The starting design is a 119-residue nanobody, modelled against a DUF6916 domain-containing protein from Roseovarius. It lies across several of the target's strands and their adjoining loops, using its framework as well as all three CDRs. Every structure and outcome here is computed, with effects on binding inferred from predicted complexes rather than measured.

Target sequence: MKLTAALFEPHVGEDIIVHLDDGTPFPLKLENVNRATGPTAQGPDTDAADCTVFSLGLAGPPQPVIKALTYPMTLPGHDPIHLFISPHAQDDDATYYNIAVT

Starting nanobody: QVQLVESGGGLVQAGGSLRLSCAASGIIGRILYMGWYRQAPGKERELVAGILIRTSSAYYADSVKGRFTISRDNAKNTVYLQMNSLKPEDTAVYYCAALLRDLRGLAYWGQGTQVTVSS

Backbone model:
């Protein structure tokens, strides 16, 4: 199934539940959806629901830091999806993750 | 201290129904998510159904869609799993989990309740 930026945008500010290797639920707050621009973008940006090249910025608890892996994740109103999630930054309040969808 | 207590498990014939309950107590913060998981002998624990408490948005594993319904009691920190059209493959220990919004981001688990579906 093709994923689009519009699928995630209504959920900015909400927690997405990721399931770890042992089934444990883990929260990642969706902080932003970044639509691709330039040569790799699909068609003109008219708020189109079909933007398929984008990234997600997410925040989790400061600990534990989950490894860069593909995880099952739940999104309100959708079947579980599998996306590669990687940590890229951390401060006293959170560990920050990125998902690139291409 | 947070405690999750499952109830409603038992032995039922294939095609039958059961309703599981999970009551959370000792909550210091807000519950973000509650979910039902199951583990059959020799298998990994798997998600069955989950619900976000703020929005009541529900999620289901493919194997239970159309047969199982997760719901919550708005007045309590309690979730239910209505299990209809039960199959022998549904036999497992069913666990409730709650995820609280705190600095740890840790899940709390119940003790589990056995569901056995005979053919």
């Amino acid at each position: 199934m093709k994923l689009t930026a519009a699928l995630f945008e209504p959920h900015v500010g909400e927690d997405i539940i990721v399931h770890l290797d042992d089934g444990t639920p883990f929260p990642l707050k969706l902080e932003n959806v970044n639509r691709a621009t330039g040569p790799t973008a699909q068609g003109p940006d008219t708020d189109a629901a079909d933007c398929t090249v984008f990234s997600l910025g997410l925040a989790g608890p400061p600990q534990p830091v989950i490894k860069a892996l593909t995880y099952p994740m739940t999104l309100p109103g959708h079947d579980p999806i599998h996306l590669f999630i990687s940590p890229h930054a951390q401060d006293d309040d959170a560990t920050y993750y990125n998902i690139a969808v291409t | 201290q947070v405690q999750l207590v499952e109830s409603g498990g038992g032995l039922v014939q294939a095609g039958g129904s059961l309703r599981l309950s999970c009551a959370a107590s000792g909550i210091i913060g807000r519950i973000l998510y509650m979910g039902w998981y199951r583990q059959a002998p020799g298998k990994e624990r798997e998600l069955v159904a989950g619900i976000l408490i703020r929005t009541s948005s529900a999620y289901y594993a493919d194997s239970v869609k159309g047969r199982f319904t997760i719901s919550r009691d708005n007045a309590k920190n309690t979730v239910y799993l209505q299990m209809n059209s039960l199959k022998p493959e549904d036999t497992a220990v069913y666990y409730c989990a709650a995820l609280l919004r705190d600095l740890r981001g840790l899940a709390y688990w119940g003790q589990g309740t056995q569901v056995t579906v005979s053919s």

Residues are numbered sequentially along each chain, not by an antibody scheme. In the middle of the interface, the binder's Y33, Y37, L99, A107 and W109 gather around target P25, while its Y33 and L52 rest on target I17. In CDR2, binder S57 meets target P76 and binder Y59 meets target T74. Salt bridges join binder R54, R101 and K65 to target E14, D15 and D79, respectively. The binder's Y37 hydrogen-bonds to target H19, and its R45 to the backbone of target D22. Each step edits the reference, meaning the best design so far, and is compared with it.

The first step combines Y33D in CDR1, L52F in CDR2 and G105A in CDR3, and it comes out ahead in the prediction. Where the leucine touched only target I17, the phenylalanine spans I17, T74 and P76, a largely nonpolar patch that plausibly suits a flat ring. The aspartate keeps the tyrosine's contact with target I17 but gives up P25, and the alanine has no steady partner. Binder S57 and Y60 gain hydrogen bonds to target G77 and D79, while binder Y37 lets go of target H19. No single edit can take the credit, and all three enter the reference.

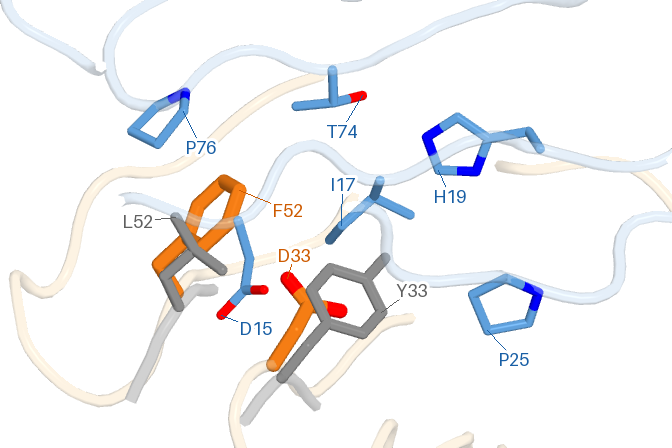
L52F and Y33D near target I17, P25, T74 and P76, with old side chains in gray, new ones in orange and target residues in blue. Here and below, any dashes link polar atoms that lie close in one sampled model; the text goes by what most predictions agree on, which may be fewer bonds.

Next come L103K and L106E, both in CDR3, and the pair comes out ahead in the prediction. The lysine only grazes target P61, P62 and Q63, much as the leucine grazed P61 and D93, and position 106 has no lasting contact before or after. Binder L99 picks up contact with target F26. Charged side chains may suit these exposed positions better than leucines, though the contacts explain little. Both edits are kept.

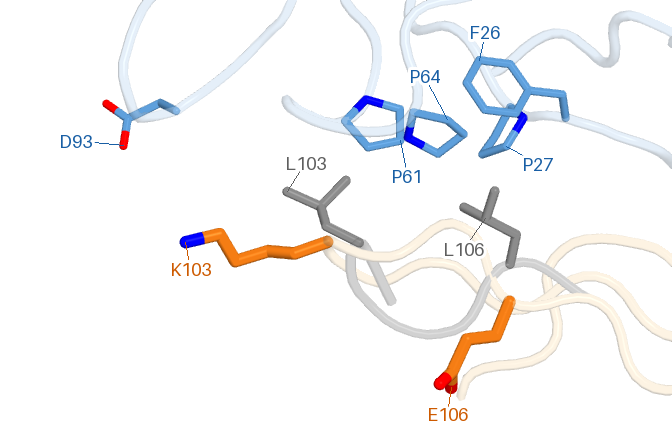
L103K and L106E, shown with target F26, P27, P61, P64 and D93.

With S57T and Y59L in CDR2, the design comes out far behind in the prediction, and no reliable pose emerges. In the reference, binder S57 hydrogen-bonds to the backbone of target G77, and binder Y59 lies against target H19, T74 and P80. Leucine lacks the ring's reach, and threonine adds a branch beside the target's loop. Either could be responsible, and neither is kept.

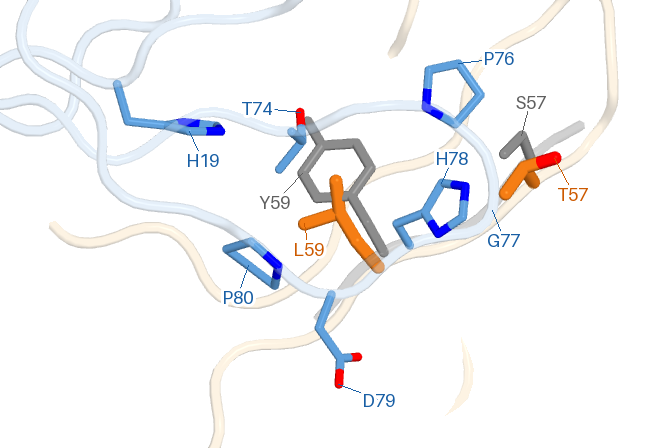
Y59L and S57T, shown with target H19, T74, G77 and P80.

The following step makes D33Y, F52M and K103L, and comes out behind in the prediction. The restored tyrosine regains target P25, and the restored leucine rests on target P62. The methionine, however, sits on target D15 and I17, away from the ring's partners T74 and P76. Binder S57 loses its bond to target G77, and binder Y59 its contact with H19. The CDR2 side appears to loosen, but the cause cannot be assigned to one edit. The reference stands.

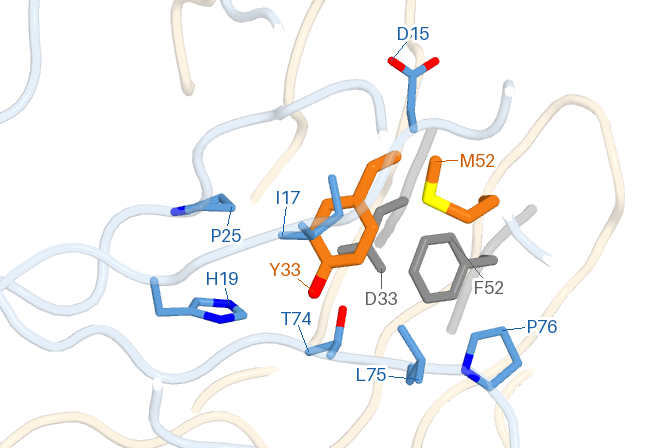
F52M and D33Y, shown with target D15, I17, P25, T74 and P76.

D102G, a single edit in CDR3, comes out ahead in the prediction. The aspartate had no steady partner, and the glycine merely brushes target P61, while binder S57 recovers contact with target P76. Glycine may let the loop settle more comfortably, or removing a negative charge may help against an acidic target. The edit is carried forward. In this reference, binder Y37 is again bonded to target H19, and binder A105 touches target F26.

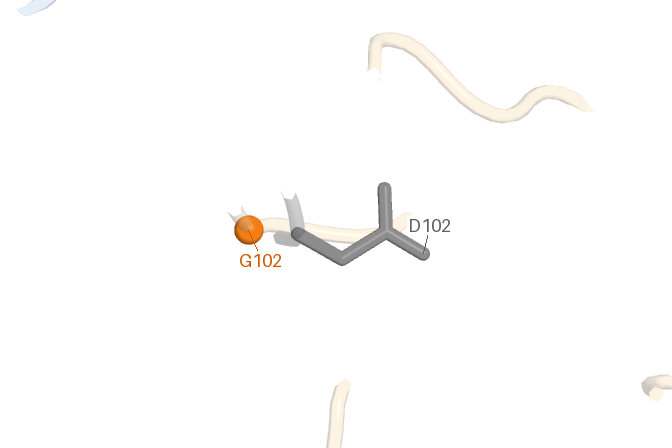
D102G, with no target residue close enough to be drawn.

Together, S57F, Y59H and G102L come out far behind in the prediction. The phenylalanine touches target G77 and H78 but has no hydroxyl to replace the serine's hydrogen bond. The histidine keeps only target T74 of the tyrosine's partners, and the leucine finds none. Although binder R101 gains a bond to target P27, the framework's bonds to target H19 and D22 disappear, suggesting that the disturbance spreads across the interface. The edits are dropped.

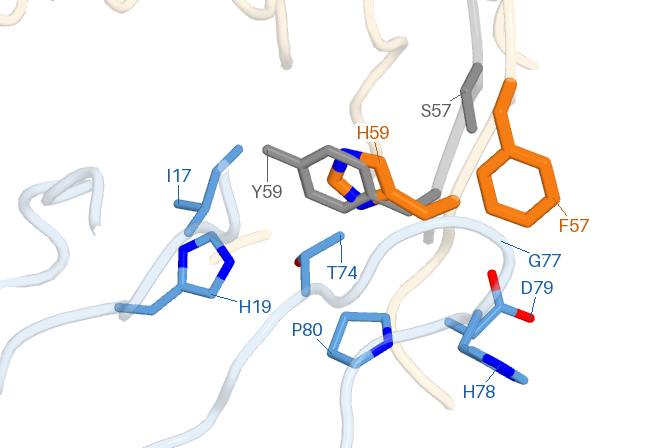
Y59H and S57F, shown with target H19, T74, G77, H78 and P80.

Pairing D33I with F52M gives a design that comes out far behind in the prediction. The isoleucine adds target P25 to the aspartate's contact with I17, and the methionine holds target T74 and P76 but loses I17 and L75. Binder Y37 also comes away from target H19. A branched hydrophobic side chain at 33 may shift how the neighboring residues sit, costing more than its extra contact provides. The reference is unchanged.

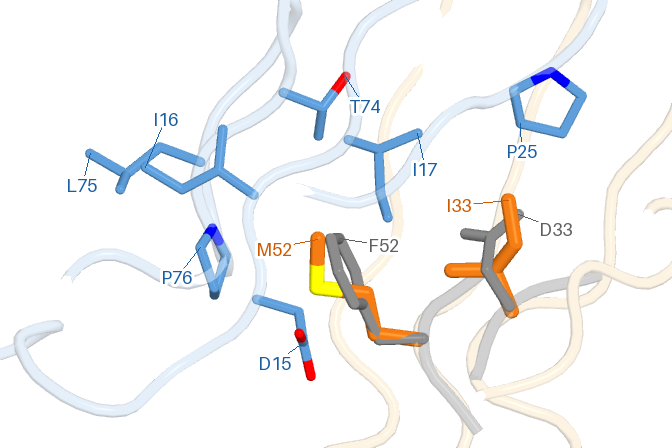
F52M and D33I, shown with target I17, P25, T74, L75 and P76.

T55S in CDR2 comes out level in the prediction. The threonine had no steady contact, and the serine only skims target P76, so the missing methyl group seems to matter little. A salt bridge appears between binder K103 and target D93 without bringing a clear benefit. The reference keeps its threonine.

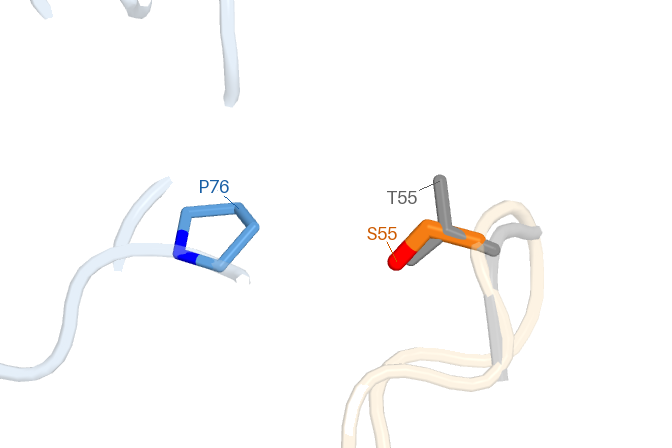
T55S beside target P76.

A step with one edit in each CDR, L32Y, Y59W and L99N, comes out far behind in the prediction. No dependable pose is available to inspect. In the reference, binder L32 sits on target D15 and I17, and binder L99 fits against target I17, P25, F26 and P27. Asparagine brings a polar amide to that hydrophobic surface, while the other edits add bulk at occupied sites. Any of them could contribute, and all are set aside.

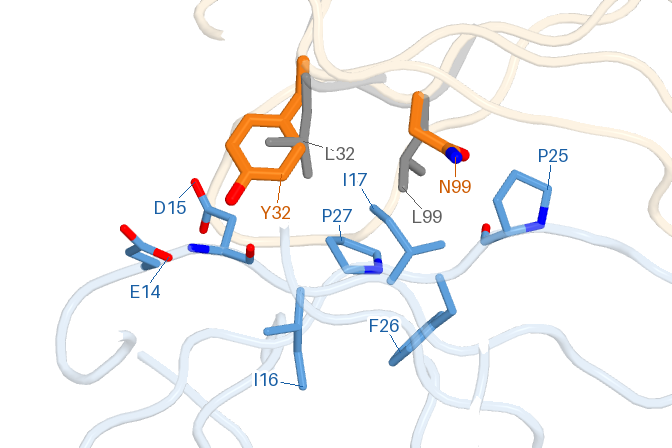
L32Y and L99N laid onto the earlier design's pose, with target D15, I17, P25, F26 and P27.

On its own, A107H in CDR3 comes out behind in the prediction. The alanine rests on target P25, whereas the histidine meets T24 instead. Binder W109 loses target T24, binder Y37 loses its packing against H19, and binder R45 loses its bond to D22. The ring probably needs more room than the site offers and displaces the nearby framework. Alanine stays.

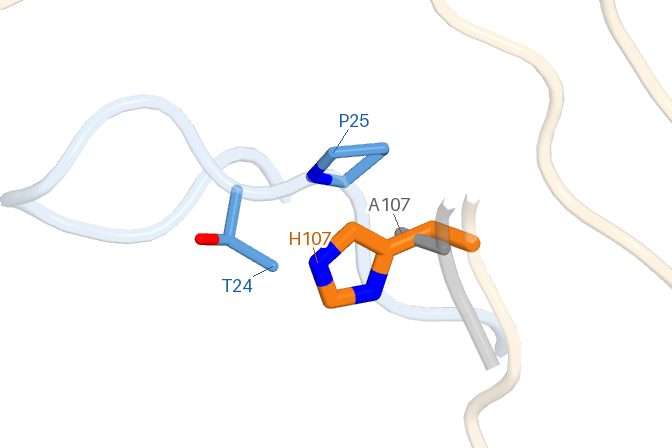
A107H beside target T24 and P25.

L99E alone comes out far behind in the prediction, with no trustworthy pose. The leucine covers target I17, P25, F26 and P27, none of which offers a positive charge. A carboxylate there would probably have to shed water with nothing to compensate. The edit is discarded.

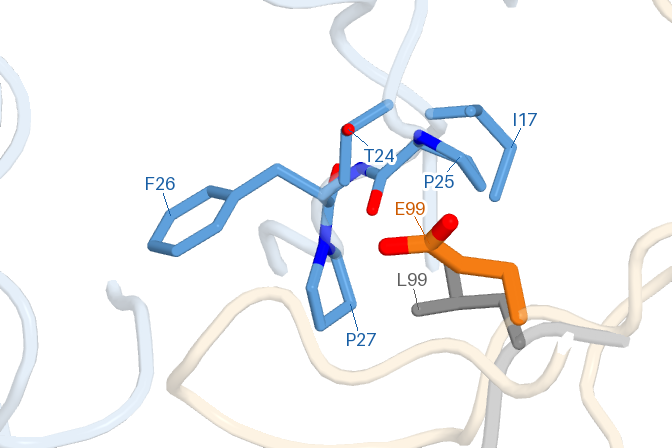
L99E laid onto the earlier design's pose, with target I17, P25, F26 and P27.

When Y59V is combined with A105L, the design comes out far behind in the prediction, and its pose is unresolved. Valine is probably too short to span target H19, T74 and P80 as the tyrosine does, while leucine adds bulk where the alanine meets target F26. Their effects cannot be separated, and the reference holds.

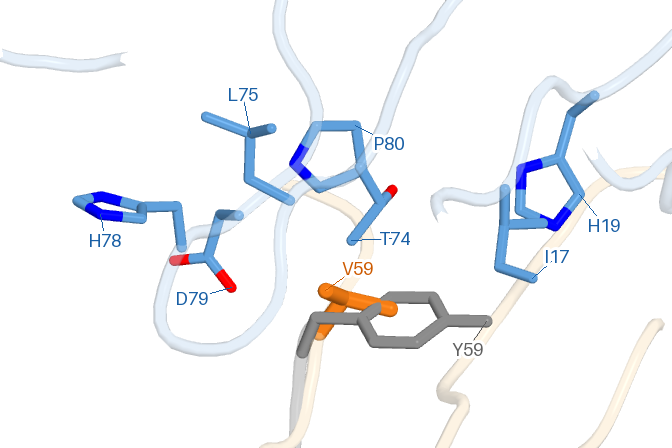
Y59V laid onto the earlier design's pose, with target H19, T74 and P80.

The combination of S57F, K103H and A105F comes out behind in the prediction. F105 extends the alanine's contact with target F26 to T24, P27, P61 and P64, and H103 settles on target P62 and D93. F57 touches target P76, G77 and H78 but forfeits the serine's hydrogen bond. Meanwhile, binder Y37 loses target H19 and binder A107 loses P25. The added contacts at the edges seem to come at the center's expense, and none of the edits is retained.

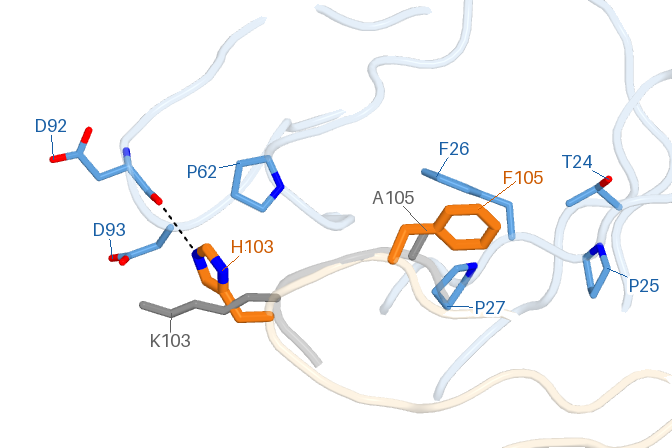
A105F and K103H, shown with target T24, F26, P27, P62 and D93.

L99M comes out far behind in the prediction. The methionine touches the same target residues as the leucine, I17, P25, F26 and P27, so the contacts do not explain the drop. An unbranched, flexible chain may simply fit this surface less snugly. The reference keeps L99.

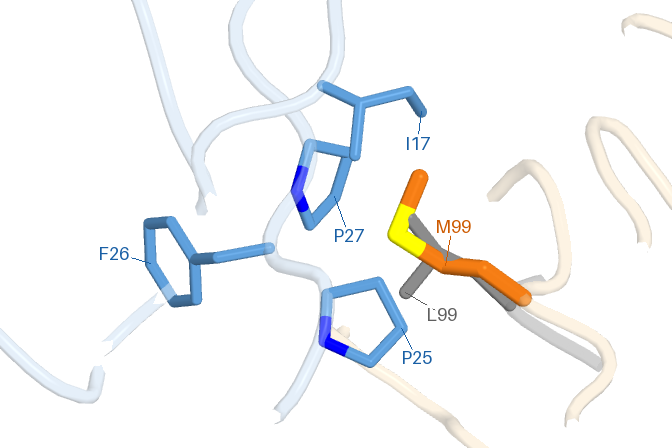
L99M against target I17, P25, F26 and P27.

With L99V, the design comes out far behind in the prediction. The shorter side chain keeps target P25 and P27 but no longer reaches I17 or F26. Binder A105 gains target P61, while the framework's bonds to target H19 and D22 are lost. Taken with the glutamate and methionine results, this suggests that the site needs leucine's length and shape as well as its hydrophobicity. Valine is not adopted.

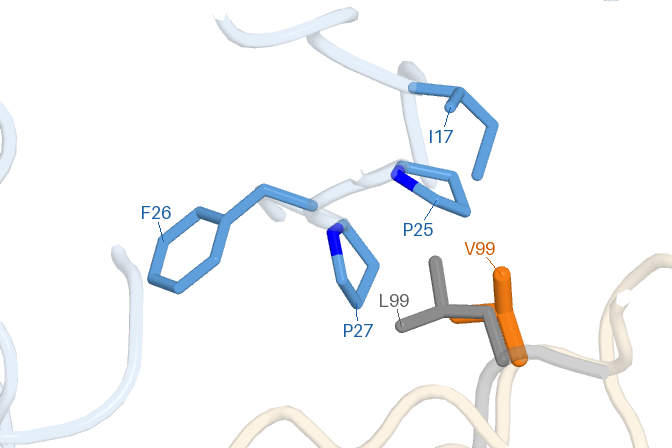
L99V against target I17, P25, F26 and P27.

F52M by itself comes out level in the prediction. The methionine preserves the ring's contacts with target I17, T74 and P76, losing L75, while binder L99 slips off target I17. An aromatic ring therefore seems optional here. Since F52M alone costs little, the large drop when it accompanies D33I points to the isoleucine, or to the pairing. The reference retains F52.

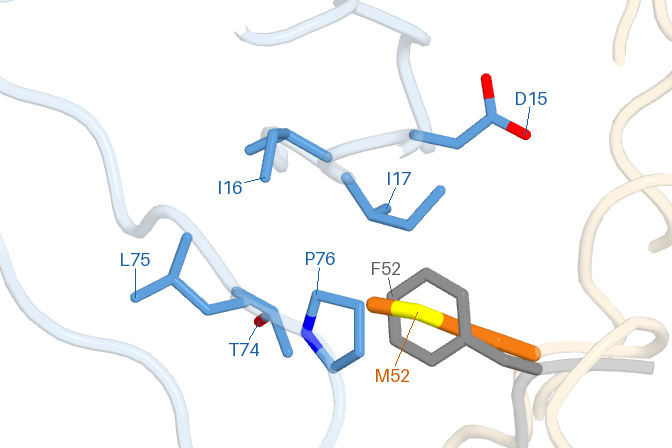
F52M against target I17, T74, L75 and P76.

Y59L together with A107S comes out far behind in the prediction and yields no reliable pose. Leucine replaces the ring that covers target H19, T74 and P80, and serine puts a hydroxyl where the alanine meets target P25. Every variant lacking Y59 falls far behind, which suggests that the tyrosine matters, although it is never edited alone. Neither edit is kept.

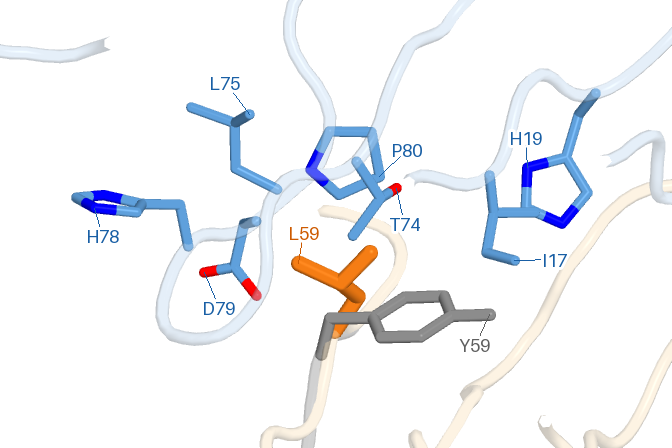
Y59L laid onto the earlier design's pose, with target H19, T74 and P80.

The best design overall is the reference reached with D102G, which also carries Y33D, L52F, L103K, G105A and L106E. It comes out far ahead of the start in the prediction, with a confidently modelled interface.

Final nanobody: QVQLVESGGGLVQAGGSLRLSCAASGIIGRILDMGWYRQAPGKERELVAGIFIRTSSAYYADSVKGRFTISRDNAKNTVYLQMNSLKPEDTAVYYCAALLRGKRAEAYWGQGTQVTVSS

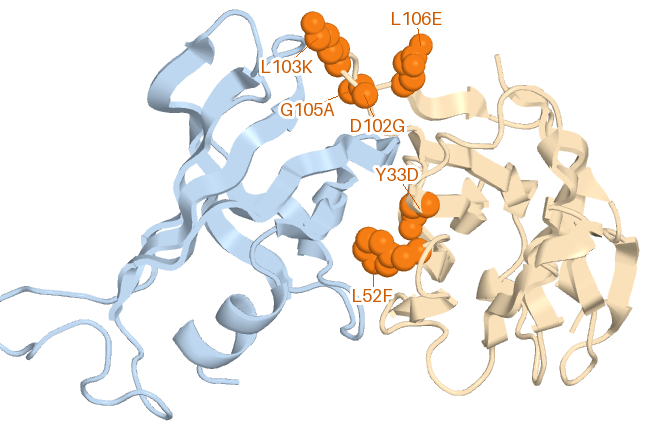
The whole final complex, with the target in pale blue, the binder in pale orange and side chains that differ from the start as orange spheres.

The predictions favor a binder that fits closely over target I17, P25, F26 and P27, with leucine at 99 as the most clearly supported choice and a small alanine at 107. On the CDR2 side, they favor phenylalanine or methionine at 52 over target T74 and P76. Evidence from combined edits also supports tyrosine at 59 across target H19, T74 and P80, serine at 57 for the backbone of target G77, and aspartate at 33. Glycine is preferred to aspartate at 102, and charged residues suit the exposed 103 and 106 as a pair.

The binder's Y37 and R45 hydrogen bonds to target H19 and D22 are worth preserving, since one or both often vanish in designs that fall behind. Its K65 and R101 supply salt bridges to target D79 and D15, though neither position is tested. The predictions argue against changing the charge or shape of L99, replacing Y59, crowding position 107, or adding bulk at the edges that unseats the center.